A binder for this site on a bacterial DUF4440 domain-containing protein faces mixed chemistry. It has to cover a small hydrophobic patch while accommodating the acids, arginines and polar groups around it, which are costly to take out of water unless they find new partners.

Target sequence: MKHTEGAEQAILAAAEQLVTAFSHHDREAYFAAFSADATFIFHNLDRRLTNRAEYEAEWALWETRDGFRVHACRSSDRNLQIAGGVGIFTHSVETQAEFGGEVSTSRERETIVFEKATDGRWLAIHEHLSRAE

Starting binder sequence: NPLVDALEREARSDAQRKLVRLLRRALARGASPEDERRMFAIMRFFMTAREAERILRLVREARDGGPREGAAALVRVYRLLSRAQRRSSSRR

Folding the sequences together gives this model.
Amino acid sequence: MKHTEGAEQAILAAAEQLVTAFSHHDREAYFAAFSADATFIFHNLDRRLTNRAEYEAEWALWETRDGFRVHACRSSDRNLQIAGGVGIFTHSVETQAEFGGEVSTSRERETIVFEKATDGRWLAIHEHLSRAE
Amino acid sequence: NPLVDALEREARSDAQRKLVRLLRRALARGASPEDERRMFAIMRFFMTAREAERILRLVREARDGGPREGAAALVRVYRLLSRAQRRSSSRR
Repeated sequence: MKHTEGAEQAILAAAEQLVTAFSHHDREAYFAAFSADATFIFHNLDRRLTNRAEYEAEWALWETRDGFRVHACRSSDRNLQIAGGVGIFTHSVETQAEFGGEVSTSRERETIVFEKATDGRWLAIHEHLSRAE
Repeated sequence: NPLVDALEREARSDAQRKLVRLLRRALARGASPEDERRMFAIMRFFMTAREAERILRLVREARDGGPREGAAALVRVYRLLSRAQRRSSSRR
């Protein structure tokens, strides 16, 4: 058995917790899954976000100006590649979300890169979201 | 309208299909403030707020402009929406 088996289970658990927090629109739990220096690429923004605080600010604007809310998120087609102390998690997501009272379901592919923090937790350090439809 | 028909064929998500339906109505009969609010909200699923505002201005011009100006605005709406529909589909 590879010596990464414990890491694999921990990373998959971290990914599941991240998706669950997002699916419940649990802002606090969701952002706690990310490193402070995490970076983000989202298809509805025209720039890379360079840290978690920038994403938190966008999320707040989405909530207050755009009426953003997540109603559900389902993860499938999950894969984990562990290399050099980093876990590359990929999956398909089906997200039911709302902007300004308009509810729609989106299908996307997502890469989340995890790294073990100094306190032993696996935190997301990068997220890339693209449309699968 | 052949440009709107093309957008309908190119649409790949629920949001994109909803937007095309509202666009077709807006071009045929105009858009109420509520229709424009709905179009803006739907566009936020796959484009920036700035892009959505620009497209709404062009839709109004396509409907209300003179023949030449309206036709040019519609071509611009097509180009912008078609690009936005494709931008996140794993293309580089």

The binder is a helical miniprotein of 92 residues. Its helix 3 lies against the target strands that carry F99, E102 and S104, with further contacts from helix 2, helix 5 and loops. Below, residues belong to the binder unless they are marked as the target's. All structures and effects on binding come from computation, and none is measured. Each round tests one substitution on the best design so far.

## Round 1: T48Y

What happens when the loop threonine just after helix 3 becomes tyrosine? T48Y is predicted to impair binding severely. T48 rests against target L45 and D46, whereas the variant cannot be placed reliably on the target. The aromatic ring may be a poor fit where these two loops meet. T48 stays.

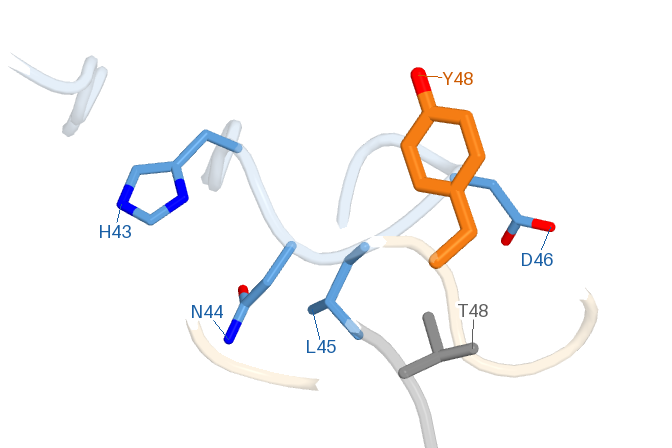
T48Y, with the old side chain in gray, the new one in orange, and target H43, N44, L45 and D46 in blue. Dashes in these pictures mark polar contacts in a single prediction; the text goes by what most predictions agree on, which may be fewer bonds.

## Round 2: R12H

Does histidine in place of a loop arginine make a difference? R12H leaves predicted binding about the same. Either side chain lies against target E133, so this contact does not seem to need arginine. K18 gains a salt bridge to target E102 without evident benefit, and the substitution is not kept.

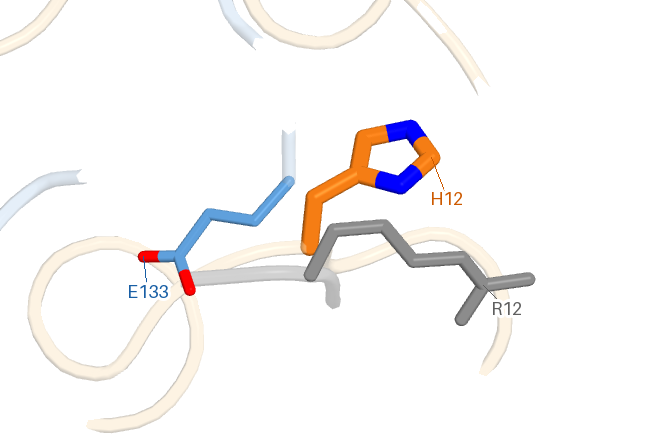
R12H beside target E133.

## Round 3: S89G

How does glycine fare in the C-terminal tail? With S89G, the modelled interaction is essentially unchanged. Serine and glycine both merely graze target R131, so there is probably little for the hydroxyl to contribute. The starting design remains the best so far.

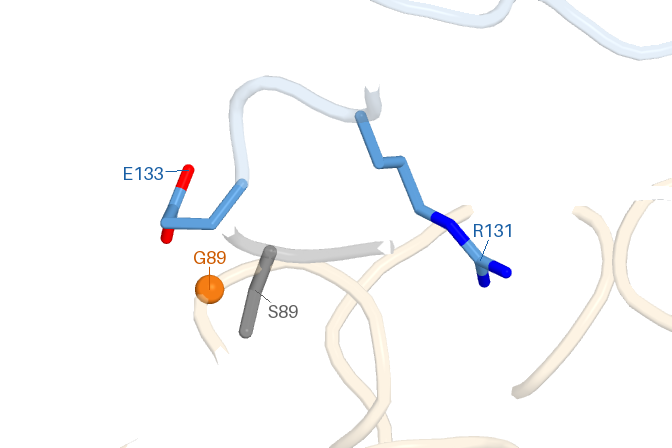
S89G with target R131 and E133.

## Round 4: F45Y

What does adding a hydroxyl to F45 in helix 3 do? The F45Y variant is predicted to bind far worse. F45 nestles against target A97, E98, F99, E102 and S104, and with tyrosine no dependable binding arrangement emerges. The longer side chain may run out of room, or bury its hydroxyl without a partner. It is dropped.

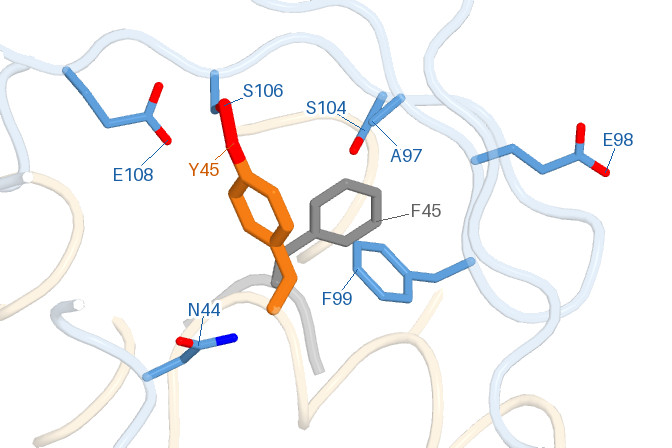
F45Y among target residues including A97, E98, F99 and S104.

## Round 5: A49E

What follows from placing an acid in helix 4? A49E is predicted to improve binding. Alanine has no lasting contact with the target, but glutamate reaches target R65, lying against it and forming a salt bridge. That pairing plausibly outweighs repulsion from nearby target E58.

The binder also shifts, which may contribute. F40 now meets target R65, A41 moves from target F99 to target D66, and K18 meets target E102. K18 and R37 lose their hydrogen bonds to the target backbone at V103 and G100, respectively. A49E is carried forward.

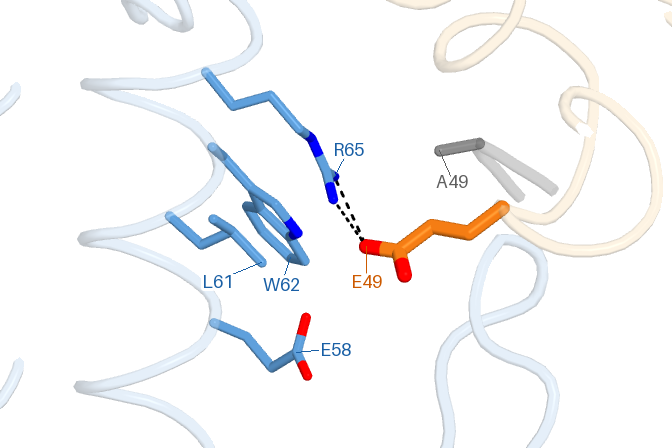
A49E with target E58, L61, W62 and R65.

## Round 6: F40Y

How does tyrosine compare with phenylalanine at position 40 in helix 3? The modelled interaction gets weaker with F40Y. Packing against target R65 gives way to a hydrogen bond with target D66, and the binder shifts. Among other changes, D14 gains a hydrogen bond to target S104, while F46 loses its backbone hydrogen bond to target R131. The new bonds apparently do not repay the rearrangement, and F40 stays.

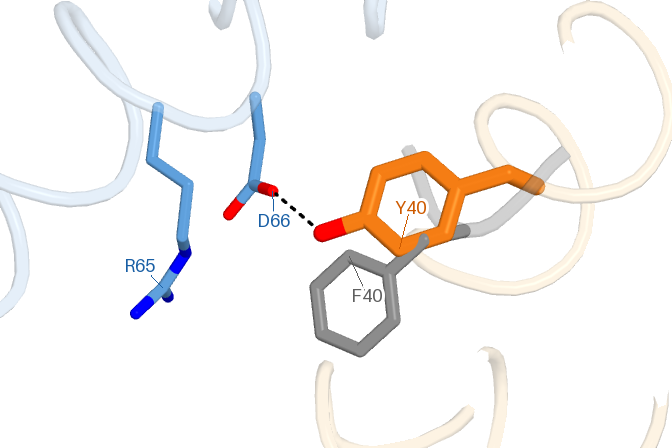
F40Y next to target R65 and D66.

## Round 7: R87L

What if an arginine in helix 5 becomes leucine? R87L is predicted to impair binding and is discarded. R87 sits near the like charge of target R131, while leucine makes no consistent contact. Any relief of repulsion comes with losses elsewhere: the hydrogen bond from T48 to target D46, and the packing of F45 against target E102 and of E49 against target R65. The effect may therefore be indirect.

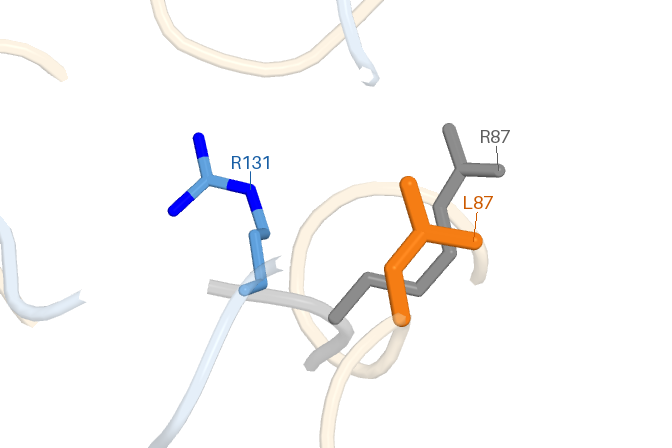
R87L with target R131.

## Round 8: F46L

Can leucine stand in for F46 in helix 3? With F46L, the modelled interaction gets much weaker, and the binder's placement becomes uncertain. F46 hydrogen-bonds to target R131 through its backbone, which leucine could also do, so that contact does not explain the result. Perhaps the ring supports the binder's own fold. F46 is retained.

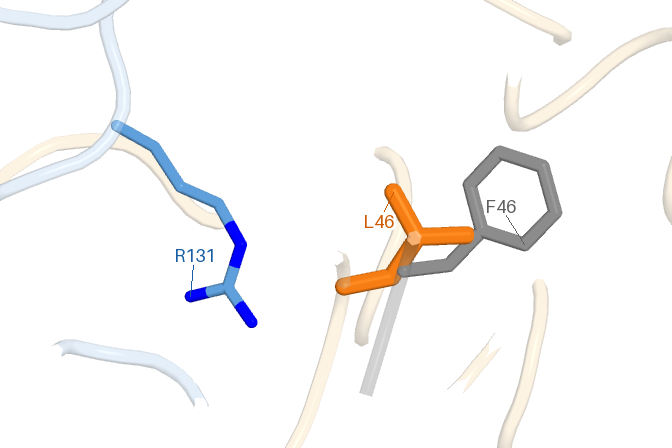
F46L beside target R131.

## Round 9: R44S

What comes of shortening R44 in helix 3 to serine? The R44S variant is predicted to bind much worse. Although close to the positive charge of target R65, R44 hydrogen-bonds to the backbone of target N44 and leans on target F99. Serine is probably too short to do both, and the variant finds no well-defined position. R44 stays.

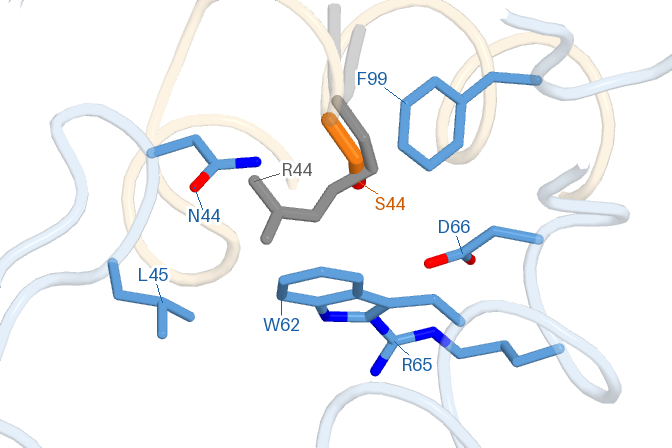
R44S, with the variant laid onto the earlier design's pose, amid target N44, L45, W62, R65, D66 and F99.

## Round 10: T48V

Is valine interchangeable with the similarly shaped threonine at loop position 48? T48V is predicted to impair binding sharply, leaving no reliable complex. In the best design so far, T48 touches target N44, L45 and D46 and hydrogen-bonds to that aspartate. Valine puts a methyl where the hydroxyl was. Together with T48Y, this suggests a need for both compactness and polarity. T48 stays again.

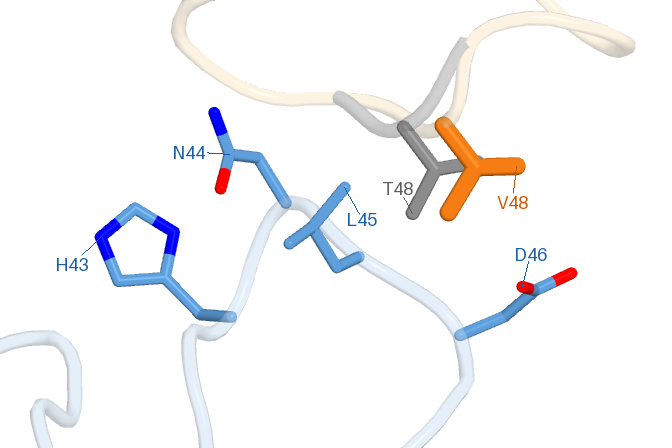
T48V with target H43, N44, L45 and D46.

## Round 11: R92W

Does tryptophan at the binder's C terminus matter? The R92W variant is predicted to bind worse and is set aside. Neither residue keeps up a contact with the target. E49 loses its packing against target R65, but the contacts do not show how the tail would cause that.

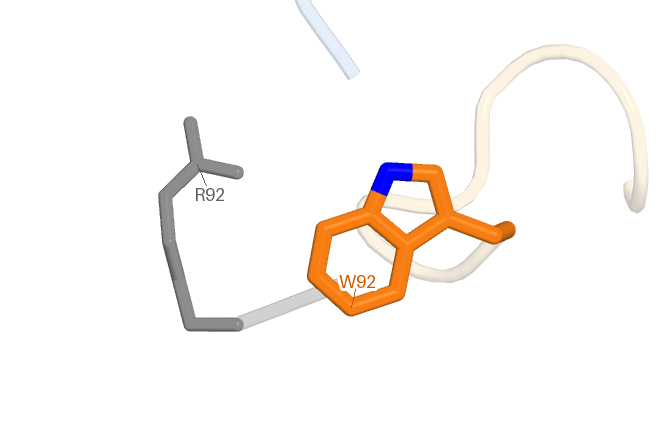
R92W, with the old binder laid onto the new pose and no target residue near enough to draw.

## Round 12: A41L

How does a larger side chain fare at position 41 in helix 3? The modelled interaction gets far weaker with A41L. Alanine sits directly against target D66, and the leucine variant has no trustworthy placement. Extra bulk probably holds the helix away from the target. A41 is kept.

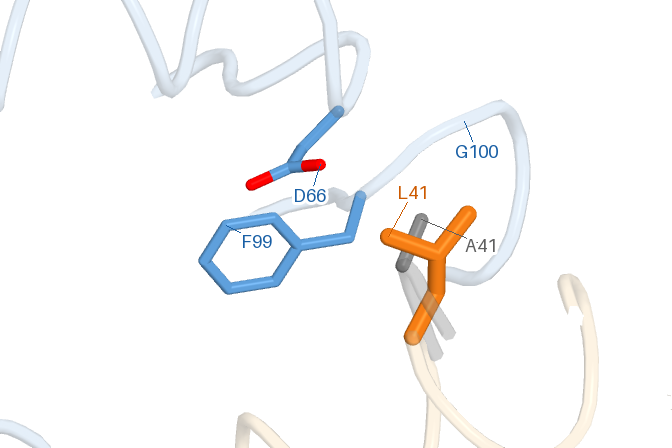
A41L near target D66, F99 and G100.

## Round 13: R87I

What does isoleucine do at position 87 in helix 5? R87I is predicted to impair binding greatly, and the binder no longer docks convincingly. Removing the charge near target R131 again brings no benefit. Isoleucine's β-branch suits a helix less well than leucine's shape does, which could account for the larger penalty, though the contacts leave the preference for arginine unexplained. R87 stays.

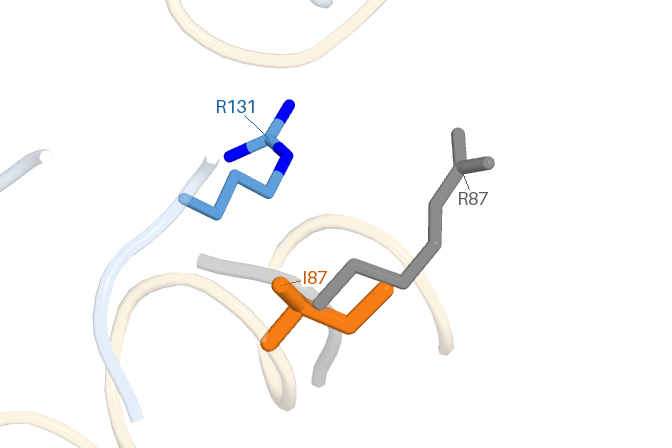
R87I with target R131.

## Round 14: I42F

What happens when I42 in helix 3 becomes aromatic? The I42F variant is predicted to bind better. Isoleucine touches target E102, while phenylalanine extends to target S104 as well, its flat ring plausibly covering the strand more fully.

Elsewhere, K18 regains its hydrogen bond to the backbone of target V103, R21 forms a salt bridge with target E102, and R44 settles against target D66. E49 is no longer close to target E58, and F45 gives up contact with target E98 and E102. The best design so far becomes I42F+A49E.

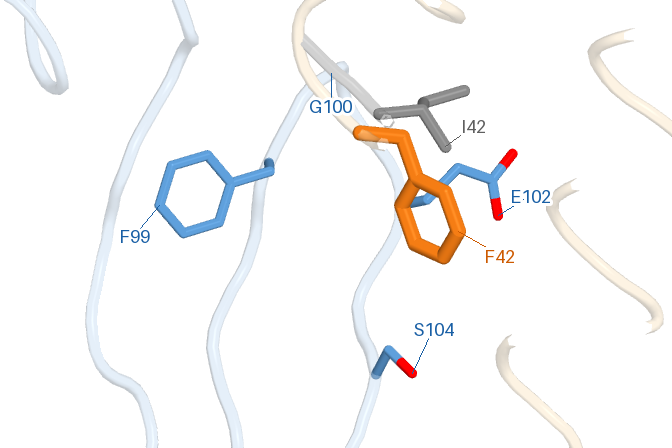
I42F with target F99, G100, E102 and S104.

## Round 15: F45H

How does histidine compare with phenylalanine at position 45 in helix 3? The modelled interaction gets stronger with F45H. Phenylalanine lies against target A97, F99, S104 and S106. Histidine loses target A97 but stays against target F99, and it hydrogen-bonds to both serines. A compact ring with its own nitrogens seems to match this partly polar surface in a way that tyrosine, with its projecting hydroxyl, does not. F45H is carried forward.

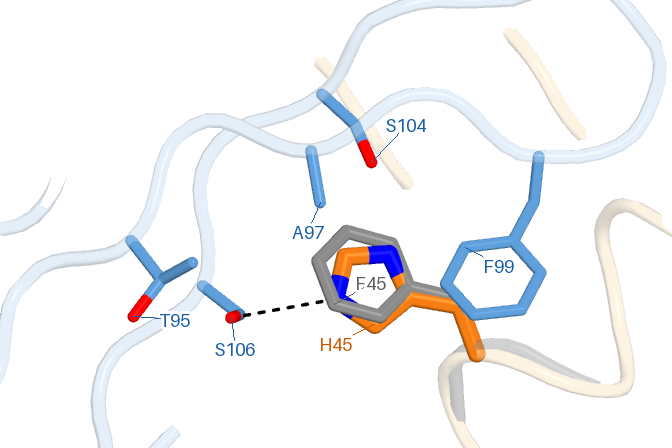
F45H among target T95, A97, F99, S104 and S106.

## Round 16: A41G

What is the effect of removing the methyl group of A41? A41G is predicted to impair binding heavily. Alanine's contact with target D66 gives way to an ill-defined complex. Glycine offers less packing surface and may loosen helix 3. Taken with A41L, this points to a narrow size preference, and alanine remains.

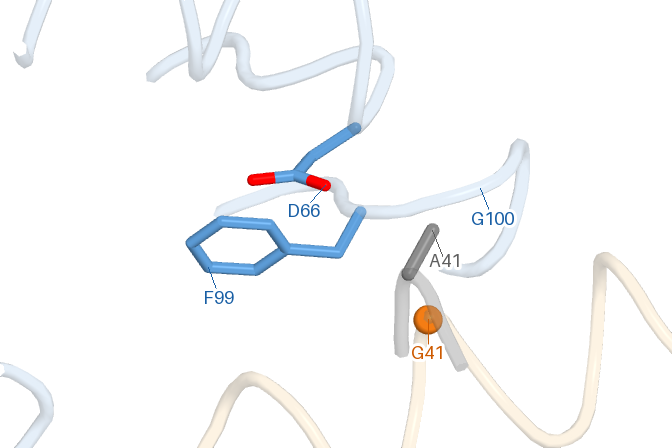
A41G near target D66, F99 and G100.

## Round 17: S90R

Does another arginine in the tail change anything? The S90R variant is predicted to bind about as well as the best design so far. Serine only brushes target A132, and arginine finds no regular partner. R87 comes near target R131 with no apparent consequence. The substitution is not adopted.

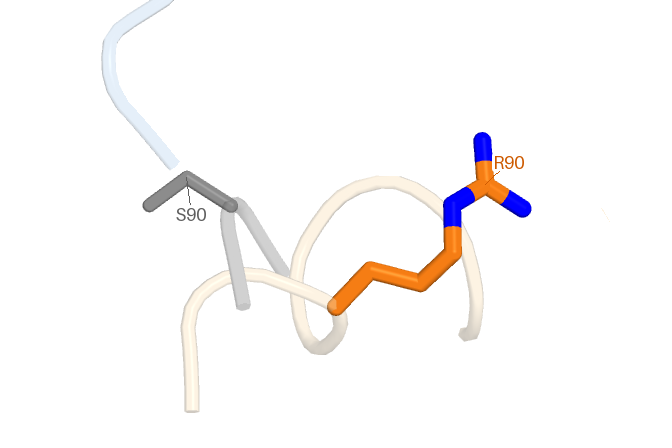
S90R, with the old binder laid onto the new pose and no target residue within drawing range.

## Round 18: H45S

Can serine take over from histidine at position 45? With H45S, the modelled interaction gets much weaker. Serine still touches target F99, as F42 now does too, but the hydrogen bonds to target S104 and S106 disappear. Polarity alone seems insufficient without the reach of histidine's ring. H45 stays.

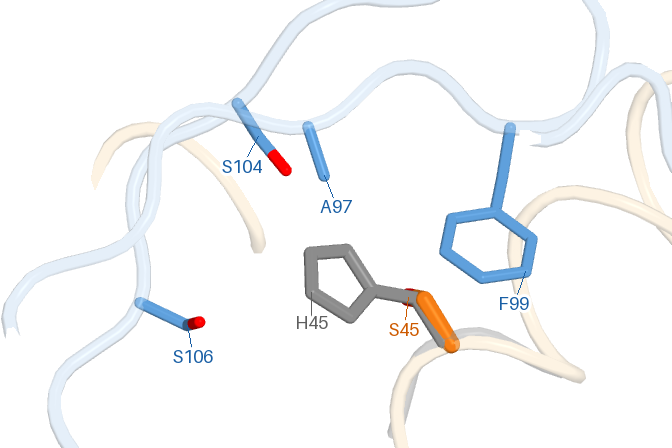
H45S with target A97, F99, S104 and S106.

## Round 19: M47L

What does leucine do in place of the loop methionine after helix 3? M47L has little effect on predicted binding. Both side chains only skim target N44. R50 exchanges its salt bridge with target D46 for a backbone hydrogen bond to the same residue, apparently an even trade. M47 is retained.

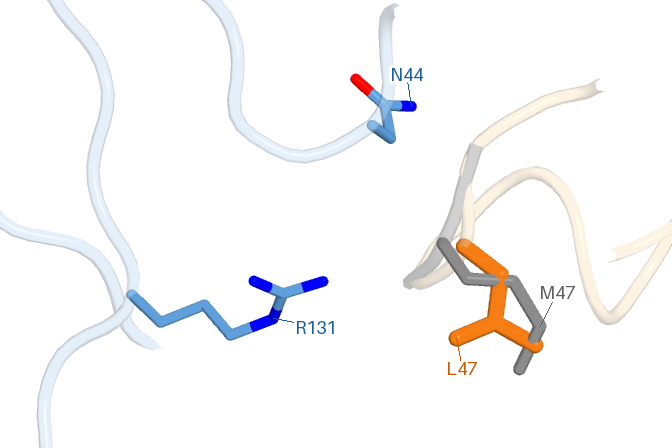
M47L with target N44 and R131.

## The best design overall

The best design is I42F+F45H+A49E. It is predicted to bind far better than the starting design, and its interface is modelled with confidence.

Final binder sequence: NPLVDALEREARSDAQRKLVRLLRRALARGASPEDERRMFAFMRHFMTEREAERILRLVREARDGGPREGAAALVRVYRLLSRAQRRSSSRR

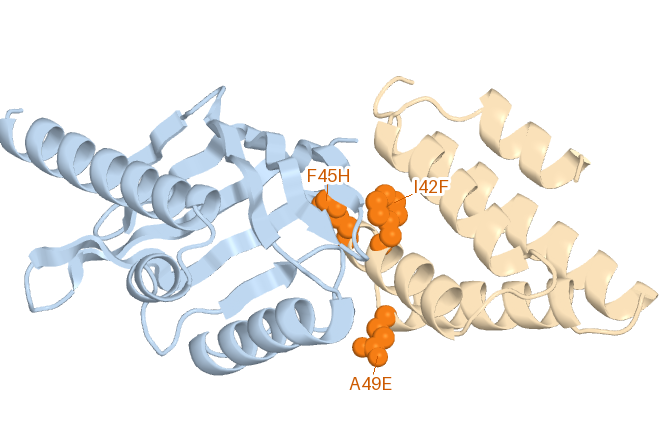
The whole final complex, with the target in pale blue, the binder in pale orange and the side chains changed by I42F+F45H+A49E as orange spheres.

## What this target wants from a binder

The predictions favor an interface carried by helix 3 and the residues just after it. Position 42 benefits from an aromatic ring over target E102 and S104. Position 45 does best with histidine, which lies against target F99 while hydrogen-bonding to target S104 and S106. Nearby, the preferences are phenylalanine at 40 against target R65, alanine at 41 against target D66, a long arginine at 44 reaching the backbone of target N44, and a small, polar threonine at 48 against the target's N44 to D46 loop.

Around this core, the predictions favor complementary charges. Glutamate at 49 pairs with target R65, and the final model also pairs R21 with target E102 and R50 with target D46, although neither of those arginines is tested by substitution.

They argue against tyrosine at 40, 45 or 48, serine at 44 or 45, valine at 48, and either enlarging or trimming A41. They also disfavor the hydrophobic replacements tried for R87 and R92, and leucine for F46, so a side chain with few target contacts is not automatically free to change. The substitutions tried at 12, 47, 89 and 90 make little predicted difference.